# Designing a Nanobody Against a Bacterial Globin

The target is a globin from an Alphaproteobacteria bacterium. The site combines glutamate-rich helical surface, nonpolar side chains and the N-terminal loop. The binder is a nanobody, with variable loops CDR1, CDR2 and CDR3.

Target sequence: MTIMSVQGENILESLELVSEAQGDLTEPVYAILFDAHPELEPLFALDTDGGVRGSMLQYALECIMDYIGDRTLVTNFVSSSRYVHHGYGVPEHDFDDFFVAIKQCCQATLGARWTDAMDAEWQAMLKDLSNMKGI

Starting nanobody: QVKLQESGGGLVQPGGSLRLSCASSVPVSSLRRMGWYRQAPGKQRELVAGIRIFGYKLYADSVKGRFTISRDDAKNTVFLQMNSLTTEDTAVYYCNAQRRRDGDIIDYWGQGTQVTVSS

Structure prediction before any mutation:
Amino acid sequence: MTIMSVQGENILESLELVSEAQGDLTEPVYAILFDAHPELEPLFALDTDGGVRGSMLQYALECIMDYIGDRTLVTNFVSSSRYVHHGYGVPEHDFDDFFVAIKQCCQATLGARWTDAMDAEWQAMLKDLSNMKGI
Amino acid sequence: QVKLQESGGGLVQPGGSLRLSCASSVPVSSLRRMGWYRQAPGKQRELVAGIRIFGYKLYADSVKGRFTISRDDAKNTVFLQMNSLTTEDTAVYYCNAQRRRDGDIIDYWGQGTQVTVSS
């Protein structure tokens, strides 16, 4: 039997399990983000129905899928986002904190089902993403 | 109970194209993983293309660049666009989907659609 095992399998499996348990991750991810970084919440003051937050989360998840796959888009997107944020005076680490919030949401949701392999793969990806530059 | 129905198979000349469809009796958004497998006579069933969460896609090396998997949630359908077909692509093509139930992963299969590439 051919199996769909891939590089980054533990990241994918964690996201599949979390989606099965919670469905839409938008509210819990942003709750974690705003608890850790309350200065970001005013940026979403006009997003009264959550549509912008949902769209941004979906885009971030698609970036993660690209990172695990061919990495044809993620390097340019992450680099461009850091360059724009830096040029307008927004701290660059706030961009990285969004991906950290996604990992923390997955870990909290899975509890005992969160494995050392999941943690290691997520940490390696977050480190790679944090090192991507705007050059 | 998930029912999968393939369509779009047939006879085509080498270099030609076909588009396979797999209609699901349940929302495709509720299924864990979907994909296309194929089995030629005397060979084992092999993965052709798969689609996972958040649009992650994978392809067998033999079909990369020629085949494209896609999903249409509004139509509850998964597609396989097959271009630049060769006689080596001749097989019965099966739609597969997975669902998690009580901690177990359950596979569902369609009945298959024949693709024949012949001059």
């Amino acid at each position: 039997m051919t199996i769909m095992s891939v590089q980054g399998e533990n990241i994918l499996e964690s996201l599949e399990l979390v989606s099965e348990a919670q469905g839409d991750l938008t509210e819990p991810v942003y709750a974690i983000l705003f608890d850790a970084h309350p200065e970001l919440e005013p940026l979403f003051a006009l997003d009264t129905d959550g549509g912008v937050r949902g769209s941004m989360l979906q885009y971030a998840l698609e970036c993660i899928m690209d990172y695990i796959g061919d990495r044809t888009l993620v390097t340019n997107f992450v680099s461009s986002s850091r360059y724009v944020h830096h040029g307008y005076g927004v701290p660059e680490h706030d961009f990285d904190d969004f991906f950290v919030a996604i990992k923390q949401c997955c870990q909290a949701t899975l509890g005992a089902r969160w494995t050392d392999a999941m943690d290691a793969e997520w940490q390696a990806m977050l480190k790679d993403l944090s090192n991507m530059k705007g050059i | 109970q998930v029912k999968l129905q393939e369509s779009g198979g047939g006879l085509v000349q080498p270099g030609g194209s076909l588009r396979l469809s797999c209609a699901s009796s349940v929302p495709v958004s509720s299924l864990r993983r979907m994909g296309w497998y194929r089995q030629a006579p005397g060979k084992q069933r092999e993965l052709v293309a798969g689609i996972r969460i958040f649009g992650y896609k994978l392809y067998a090396d033999s079909v990369k660049g020629r085949f494209t998997i896609s999903r249409d949630d509004a139509k509850n359908t998964v597609f396989l666009q097959m271009n630049s077909l060769t006689t080596e692509d001749t097989a019965v093509y099966y739609c597969n989907a997975q669902r998690r139930r009580d901690g177990d992963i359950i596979d569902y299969w369609g009945q298959g659609t024949q693709v024949t590439v012949s001059s």

All structures and binding outcomes here come from computation, and none from measurement. Numbering is sequential along each chain, not by an antibody scheme. Each candidate mutates the template, meaning the best nanobody so far, and is compared with it.

## CDR1 and CDR2 along the target's helices

What does Arg32→Tyr/Ile53→Asp do? In CDR1, Arg32 forms salt bridges with target Glu13, Glu16 and Glu20; in CDR2, Ile53 rests against Glu16.

Result: Predicted affinity decreases sharply, and no reliable binding mode emerges. Removing a positive charge and adding a negative one probably suits this acidic surface poorly.

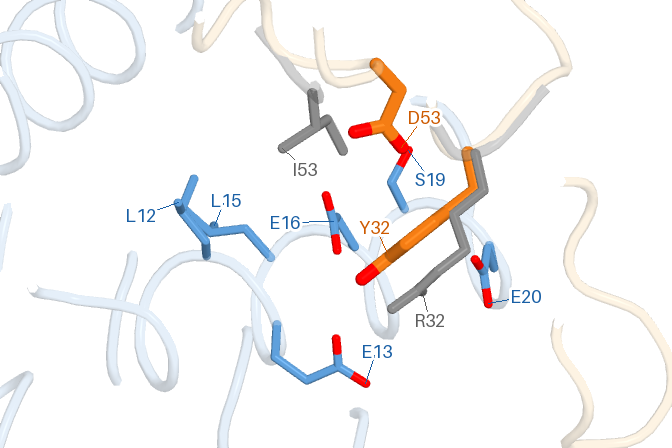
Arg32→Tyr/Ile53→Asp overlaid on the template's pose near target Glu13, Glu16 and Glu20, with old side chains gray, new ones orange and target residues blue. Each close-up shows one of several predicted models, with close polar atoms joined by dashes; the text follows the consensus of the predictions, so the two can differ.

How does Phe54→Leu/Tyr56→Phe fare? Phe54 contacts target Leu15, Leu61 and Met65, while its CDR2 neighbor Tyr56 covers Val6, Leu12, Met65 and Ile68.

Result: It comes out far behind in the prediction, with uncertain placement. Both positions stay hydrophobic, so shape or the missing hydroxyl may matter.

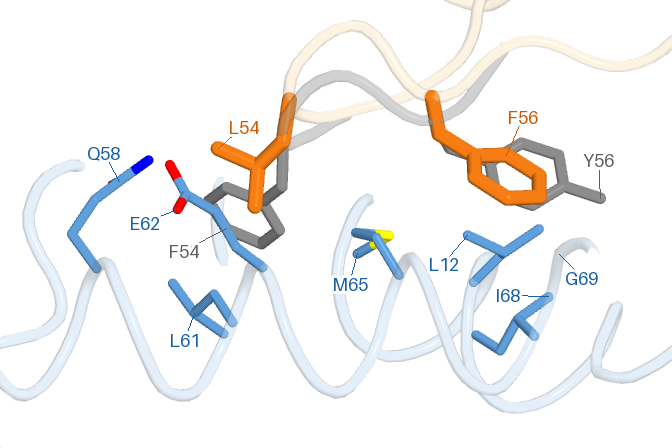
Phe54→Leu/Tyr56→Phe beside target Leu12, Leu61, Met65 and Ile68.

What about Gly35→Glu/Arg52→Gln? Gly35 in CDR1 grazes target Met4. Arg52 in CDR2 hydrogen-bonds to Met4's backbone, contacts Met4 and Leu12, and pairs with Glu9 and Glu16.

Result: The candidate is far inferior by the score and cannot be docked convincingly. Glutamine cannot form salt bridges, and the added glutamate may be repelled.

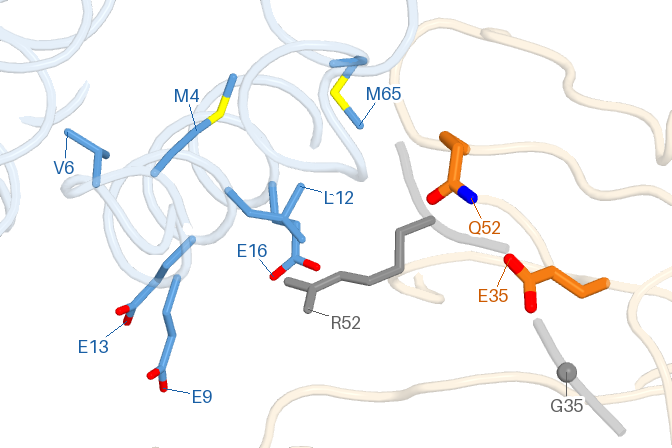
Gly35→Glu/Arg52→Gln near target Met4, Glu9 and Glu16.

What follows from Arg32→Trp/Arg100→Gln? Arg32 pairs with three target glutamates, and Arg100 in CDR3 shares two of them, Glu13 and Glu20.

Result: Binding is predicted to be much weaker, with no dependable pose. Losing both charges probably leaves those glutamates short of partners.

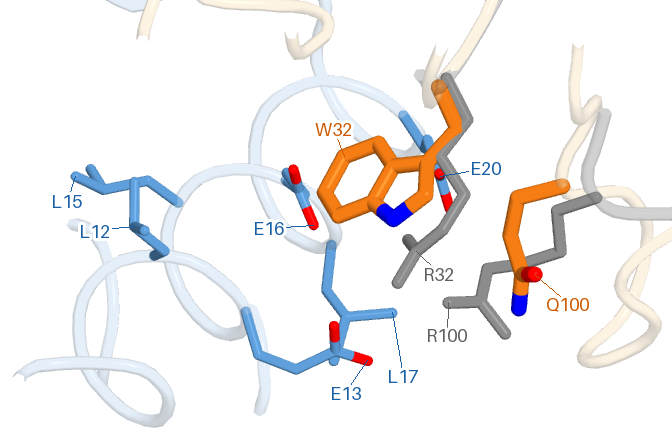
Arg32→Trp/Arg100→Gln overlaid on the template's pose near target Glu13, Glu16 and Glu20.

## CDR2 and the nonpolar patch

What happens with Arg52→Thr/Phe54→Trp? Arg52 reaches target Met4, Glu9, Leu12 and Glu16, and Phe54 lies against Leu15, Leu61 and Met65.

Result: Predicted affinity decreases greatly, and the orientation is unresolved. Threonine is short and neutral, while tryptophan may crowd the patch.

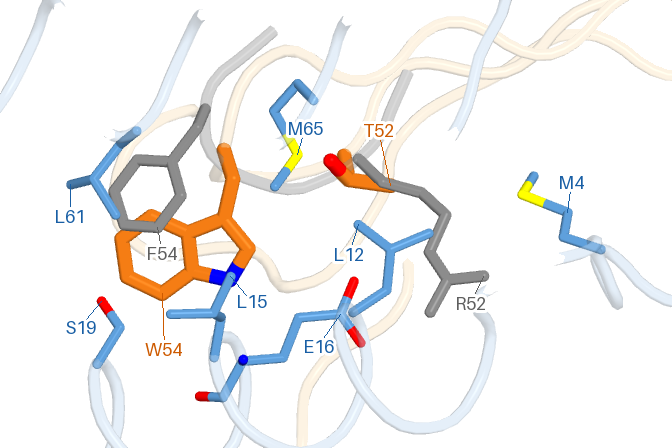
Arg52→Thr/Phe54→Trp overlaid on the template's pose near target Leu15, Glu16 and Met65.

How does Ile53→Leu/Tyr56→Leu compare? Ile53 touches target Glu16, and Tyr56 spans Val6, Leu12, Met65 and Ile68.

Result: It falls far behind in the prediction, without a trustworthy complex. Losing the broad tyrosine ring seems the greater disturbance, though neither mutation is tested alone.

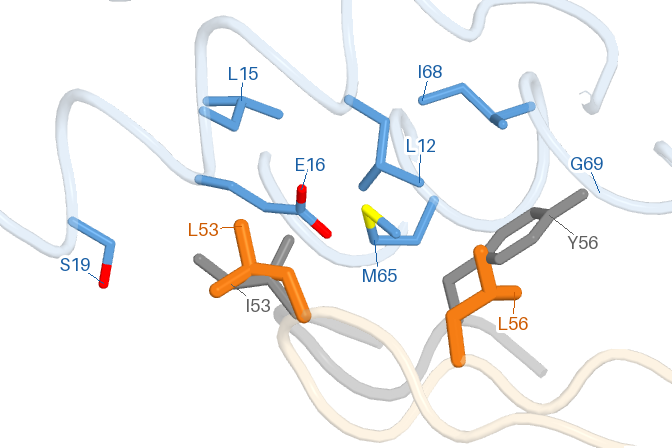
Ile53→Leu/Tyr56→Leu near target Leu12, Glu16, Met65 and Ile68.

What does Phe54→Lys/Tyr56→Phe bring? The two original rings share target Met65 and cover the nonpolar residues around it.

Result: The candidate is predicted to bind much more weakly and finds no clear position. Lysine may be costly among hydrophobic side chains, and the hydroxyl at 56 is also gone.

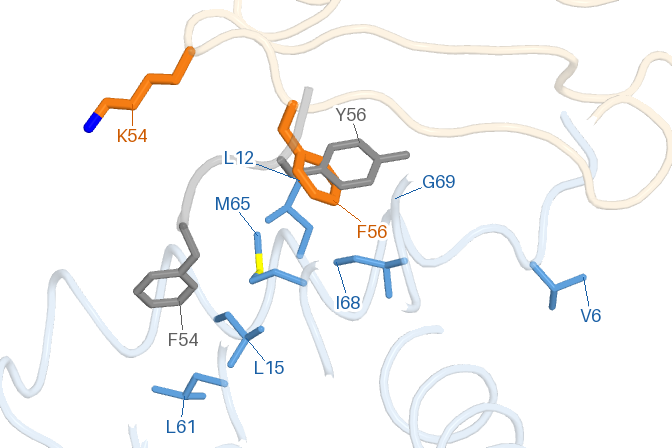
Phe54→Lys/Tyr56→Phe beside target Leu15, Leu61, Met65 and Ile68.

And Arg33→Lys/Tyr56→Thr? Arg33 in CDR1 touches target Met4 and pairs with Glu9, Glu13 and Glu16; Tyr56 sits on the nonpolar patch.

Result: By the score it is far inferior, its placement doubtful. Lysine preserves the charge, so threonine's smaller surface is a plausible cause.

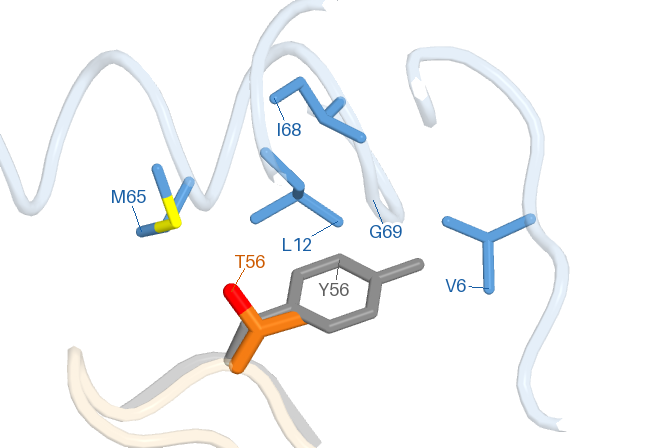
Tyr56→Thr overlaid on the template's pose near target Val6, Leu12, Met65 and Ile68.

What comes of Arg33→Gly/Phe54→Leu? Arg33 engages target Met4 and three glutamates, while Phe54 meets Leu15, Leu61 and Met65.

Result: Predicted affinity increases, and this becomes the template. Gly33 only brushes target Met4, and Leu54 contacts Leu15, Glu16 and Met65. Binder Arg32 gives up target Glu16 and Glu20 for Glu9, and Arg100 stops packing against Glu20. Binder Tyr56 gains a hydrogen bond to target Ile68's backbone, and Leu58 reaches Val6. Removing an arginine may let the loops settle differently, but neither mutation can be credited alone.

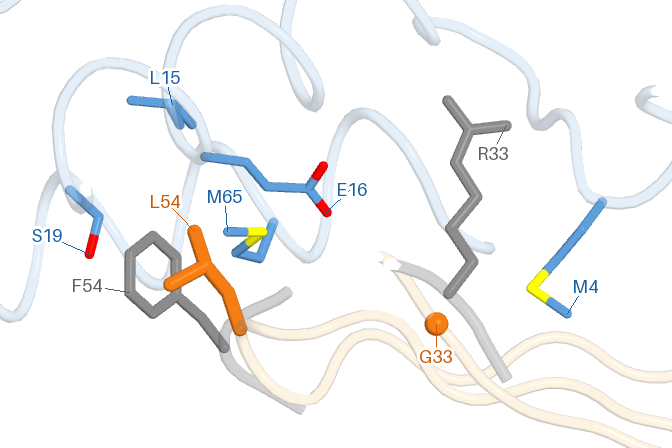
Arg33→Gly/Phe54→Leu near target Met4, Leu15, Glu16 and Met65, with the old binder overlaid on the new pose.

## The target's N-terminal loop and neighboring helix

How does Gly33→His/Leu58→Phe do? Gly33 lies at the edge of target Met4, and Leu58 in CDR2 contacts Met4 and Val6.

Result: It comes out far behind in the prediction, lacking a credible pose. The two added rings may crowd the target's loop.

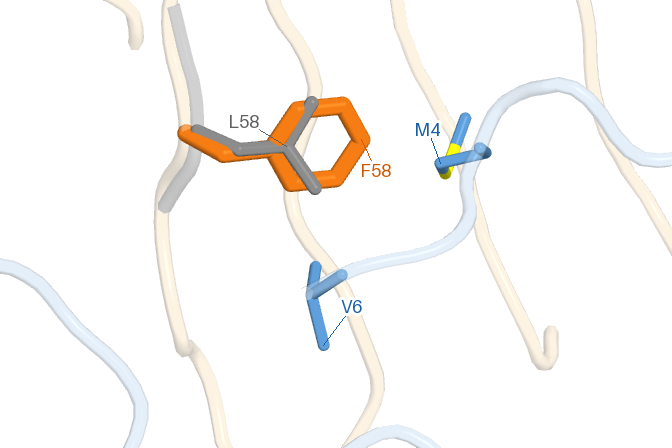
Leu58→Phe overlaid on the template's pose beside target Met4 and Val6.

What about Ile53→Lys/Asp107→Gln? Ile53 rests on target Glu16, while Asp107 in CDR3 has no consistent partner.

Result: The candidate is predicted to bind more tightly and takes over as template. Lys53 lies along target Glu16 and Glu20, forming a salt bridge with Glu20; Gln107 skims Thr2 and Ile3. Binder Arg32 and Gln98 gain hydrogen bonds to target Met4's backbone, and Ile105 meets Ile3. Both mutations make the binder more positive, which probably suits the acidic site.

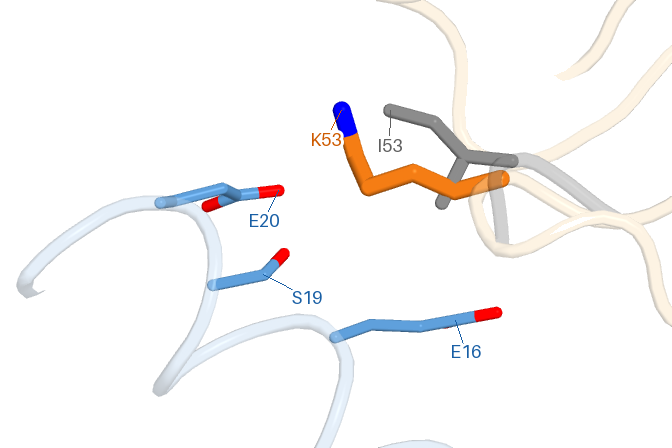
Ile53→Lys beside target Glu16, Ser19 and Glu20.

What is the effect of Ile51→Arg/Leu54→Val? Ile51 in CDR2 hardly reaches target Met4, whereas Leu54 contacts Leu15, Glu16 and Met65.

Result: Predicted affinity decreases steeply, although binder Arg52 gains a salt bridge with target Glu13. Arg51 stays marginal, and Val54 keeps only Glu16. Valine seems too short for the patch, and arginine may disturb the binder's own packing.

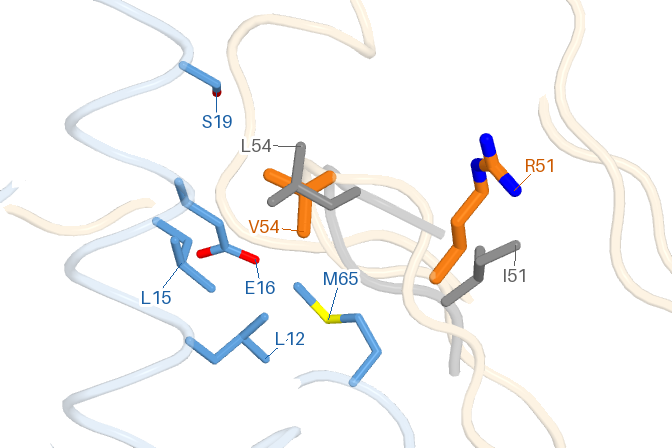
Ile51→Arg/Leu54→Val near target Leu15, Glu16 and Met65.

Where does Gly35→Ala/Ile105→Phe lead? Gly35 grazes target Met4, and Ile105 in CDR3 leans on Ile3.

Result: The candidate is inferior by the score. Neither new residue holds a contact. Binder Gln98 loses its packing and hydrogen bond with target Met4, and Leu58 loses Val6, suggesting that extra bulk displaces the target's loop.

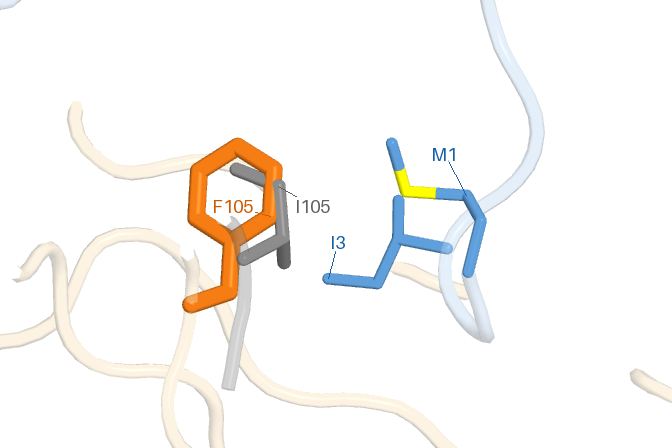
Ile105→Phe near target Met1 and Ile3.

How does Lys53→Leu/Gln107→Asp compare? Lys53 lies on target Glu16 and pairs with Glu20, while Gln107 brushes Thr2 and Ile3.

Result: Binding is predicted to be weaker. Leu53 touches both glutamates without a salt bridge, and Asp107 just reaches target Met1. Binder Tyr56 gains target Met65, but Leu58 loses Val6, and the hydrogen bonds from Arg32 and Gln98 to Met4 vanish. The more negative charge is a likely contributor.

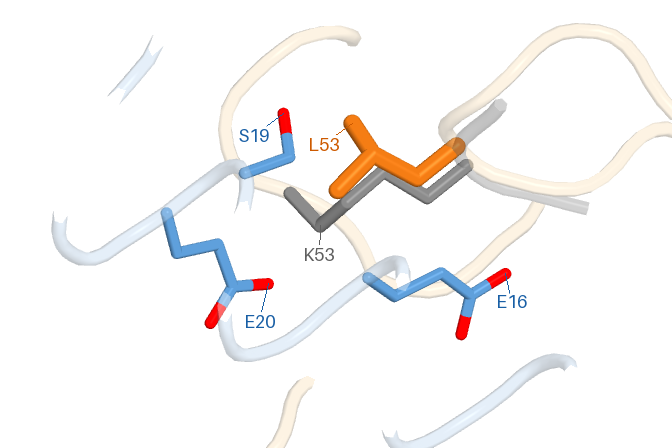
Lys53→Leu beside target Glu16, Ser19 and Glu20.

## The CDR2 tip

What does Leu54→Phe/Tyr56→Phe do? Leu54 contacts target Leu15, Glu16 and Met65. Tyr56 covers Val6, Leu12, Ile68 and Gly69 and hydrogen-bonds to Ile68's backbone.

Result: It comes out behind in the prediction. Phe54 adds target Ser19 and Phe56 adds Met65, but the hydrogen bond disappears, and binder Lys53 lets go of Glu20. The extra packing apparently cannot replace those polar interactions.

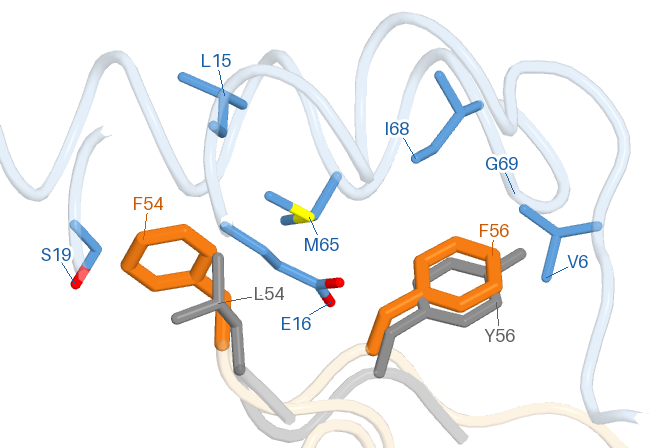
Leu54→Phe/Tyr56→Phe near target Leu15, Ser19, Met65 and Ile68.

What happens with Arg52→Lys/Tyr56→His? Arg52 links target Glu9, Glu16, Leu12 and the Met4 backbone; Tyr56 covers the patch and bonds to Ile68.

Result: Predicted affinity decreases sharply, leaving no convincing arrangement. Lysine probably cannot reproduce arginine's several simultaneous bonds, and histidine offers less hydrophobic surface.

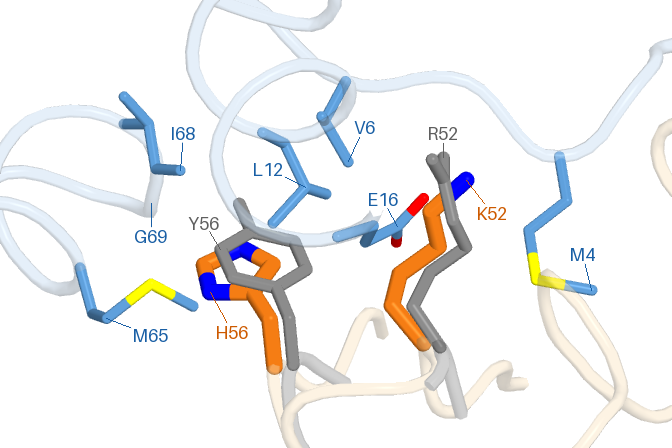
Arg52→Lys/Tyr56→His near target Met4, Leu12, Glu16 and Ile68.

## The whole interface

The best design carries Arg33→Gly/Ile53→Lys/Phe54→Leu/Asp107→Gln. It comes out far ahead of the start in the prediction, with a moderately confident interface.

Final nanobody: QVKLQESGGGLVQPGGSLRLSCASSVPVSSLRGMGWYRQAPGKQRELVAGIRKLGYKLYADSVKGRFTISRDDAKNTVFLQMNSLTTEDTAVYYCNAQRRRDGDIIQYWGQGTQVTVSS

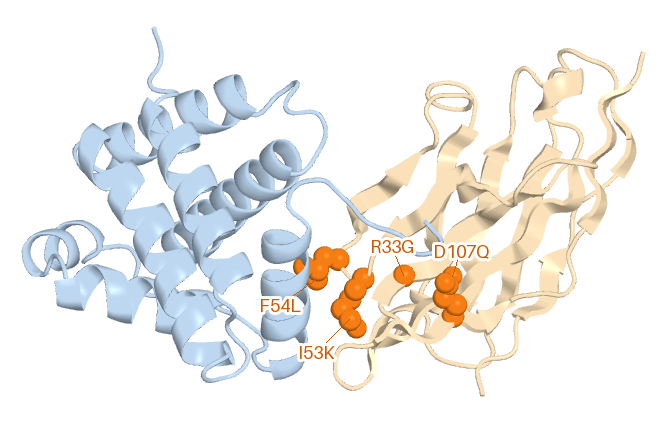
The final complex, with the target pale blue, the binder pale orange and the mutated side chains as orange spheres.

The predictions favor positive side chains facing the target's glutamates: binder Arg32 for Glu9, Arg52 for Glu9 and Glu16, Lys53 for Glu20, and Arg100 for Glu13, Glu16 and Glu20. Position 33 can do without its arginine. On the target's nonpolar patch, they favor binder Leu54 against Leu15 and Met65, and Tyr56, which offers both a ring and a hydroxyl for Ile68.

The target's N-terminal loop takes backbone hydrogen bonds from binder Arg32, Tyr37, Arg52 and Gln98, and aliphatic packing from Leu58 and Ile105. Glycine at binder positions 33 and 35 appears to leave it room.

The predictions disfavor added acids, extra bulk near that loop, a short or charged residue at 54, and replacing Arg52 or Tyr56. Since every candidate pairs two mutations, these preferences for individual positions remain inferences.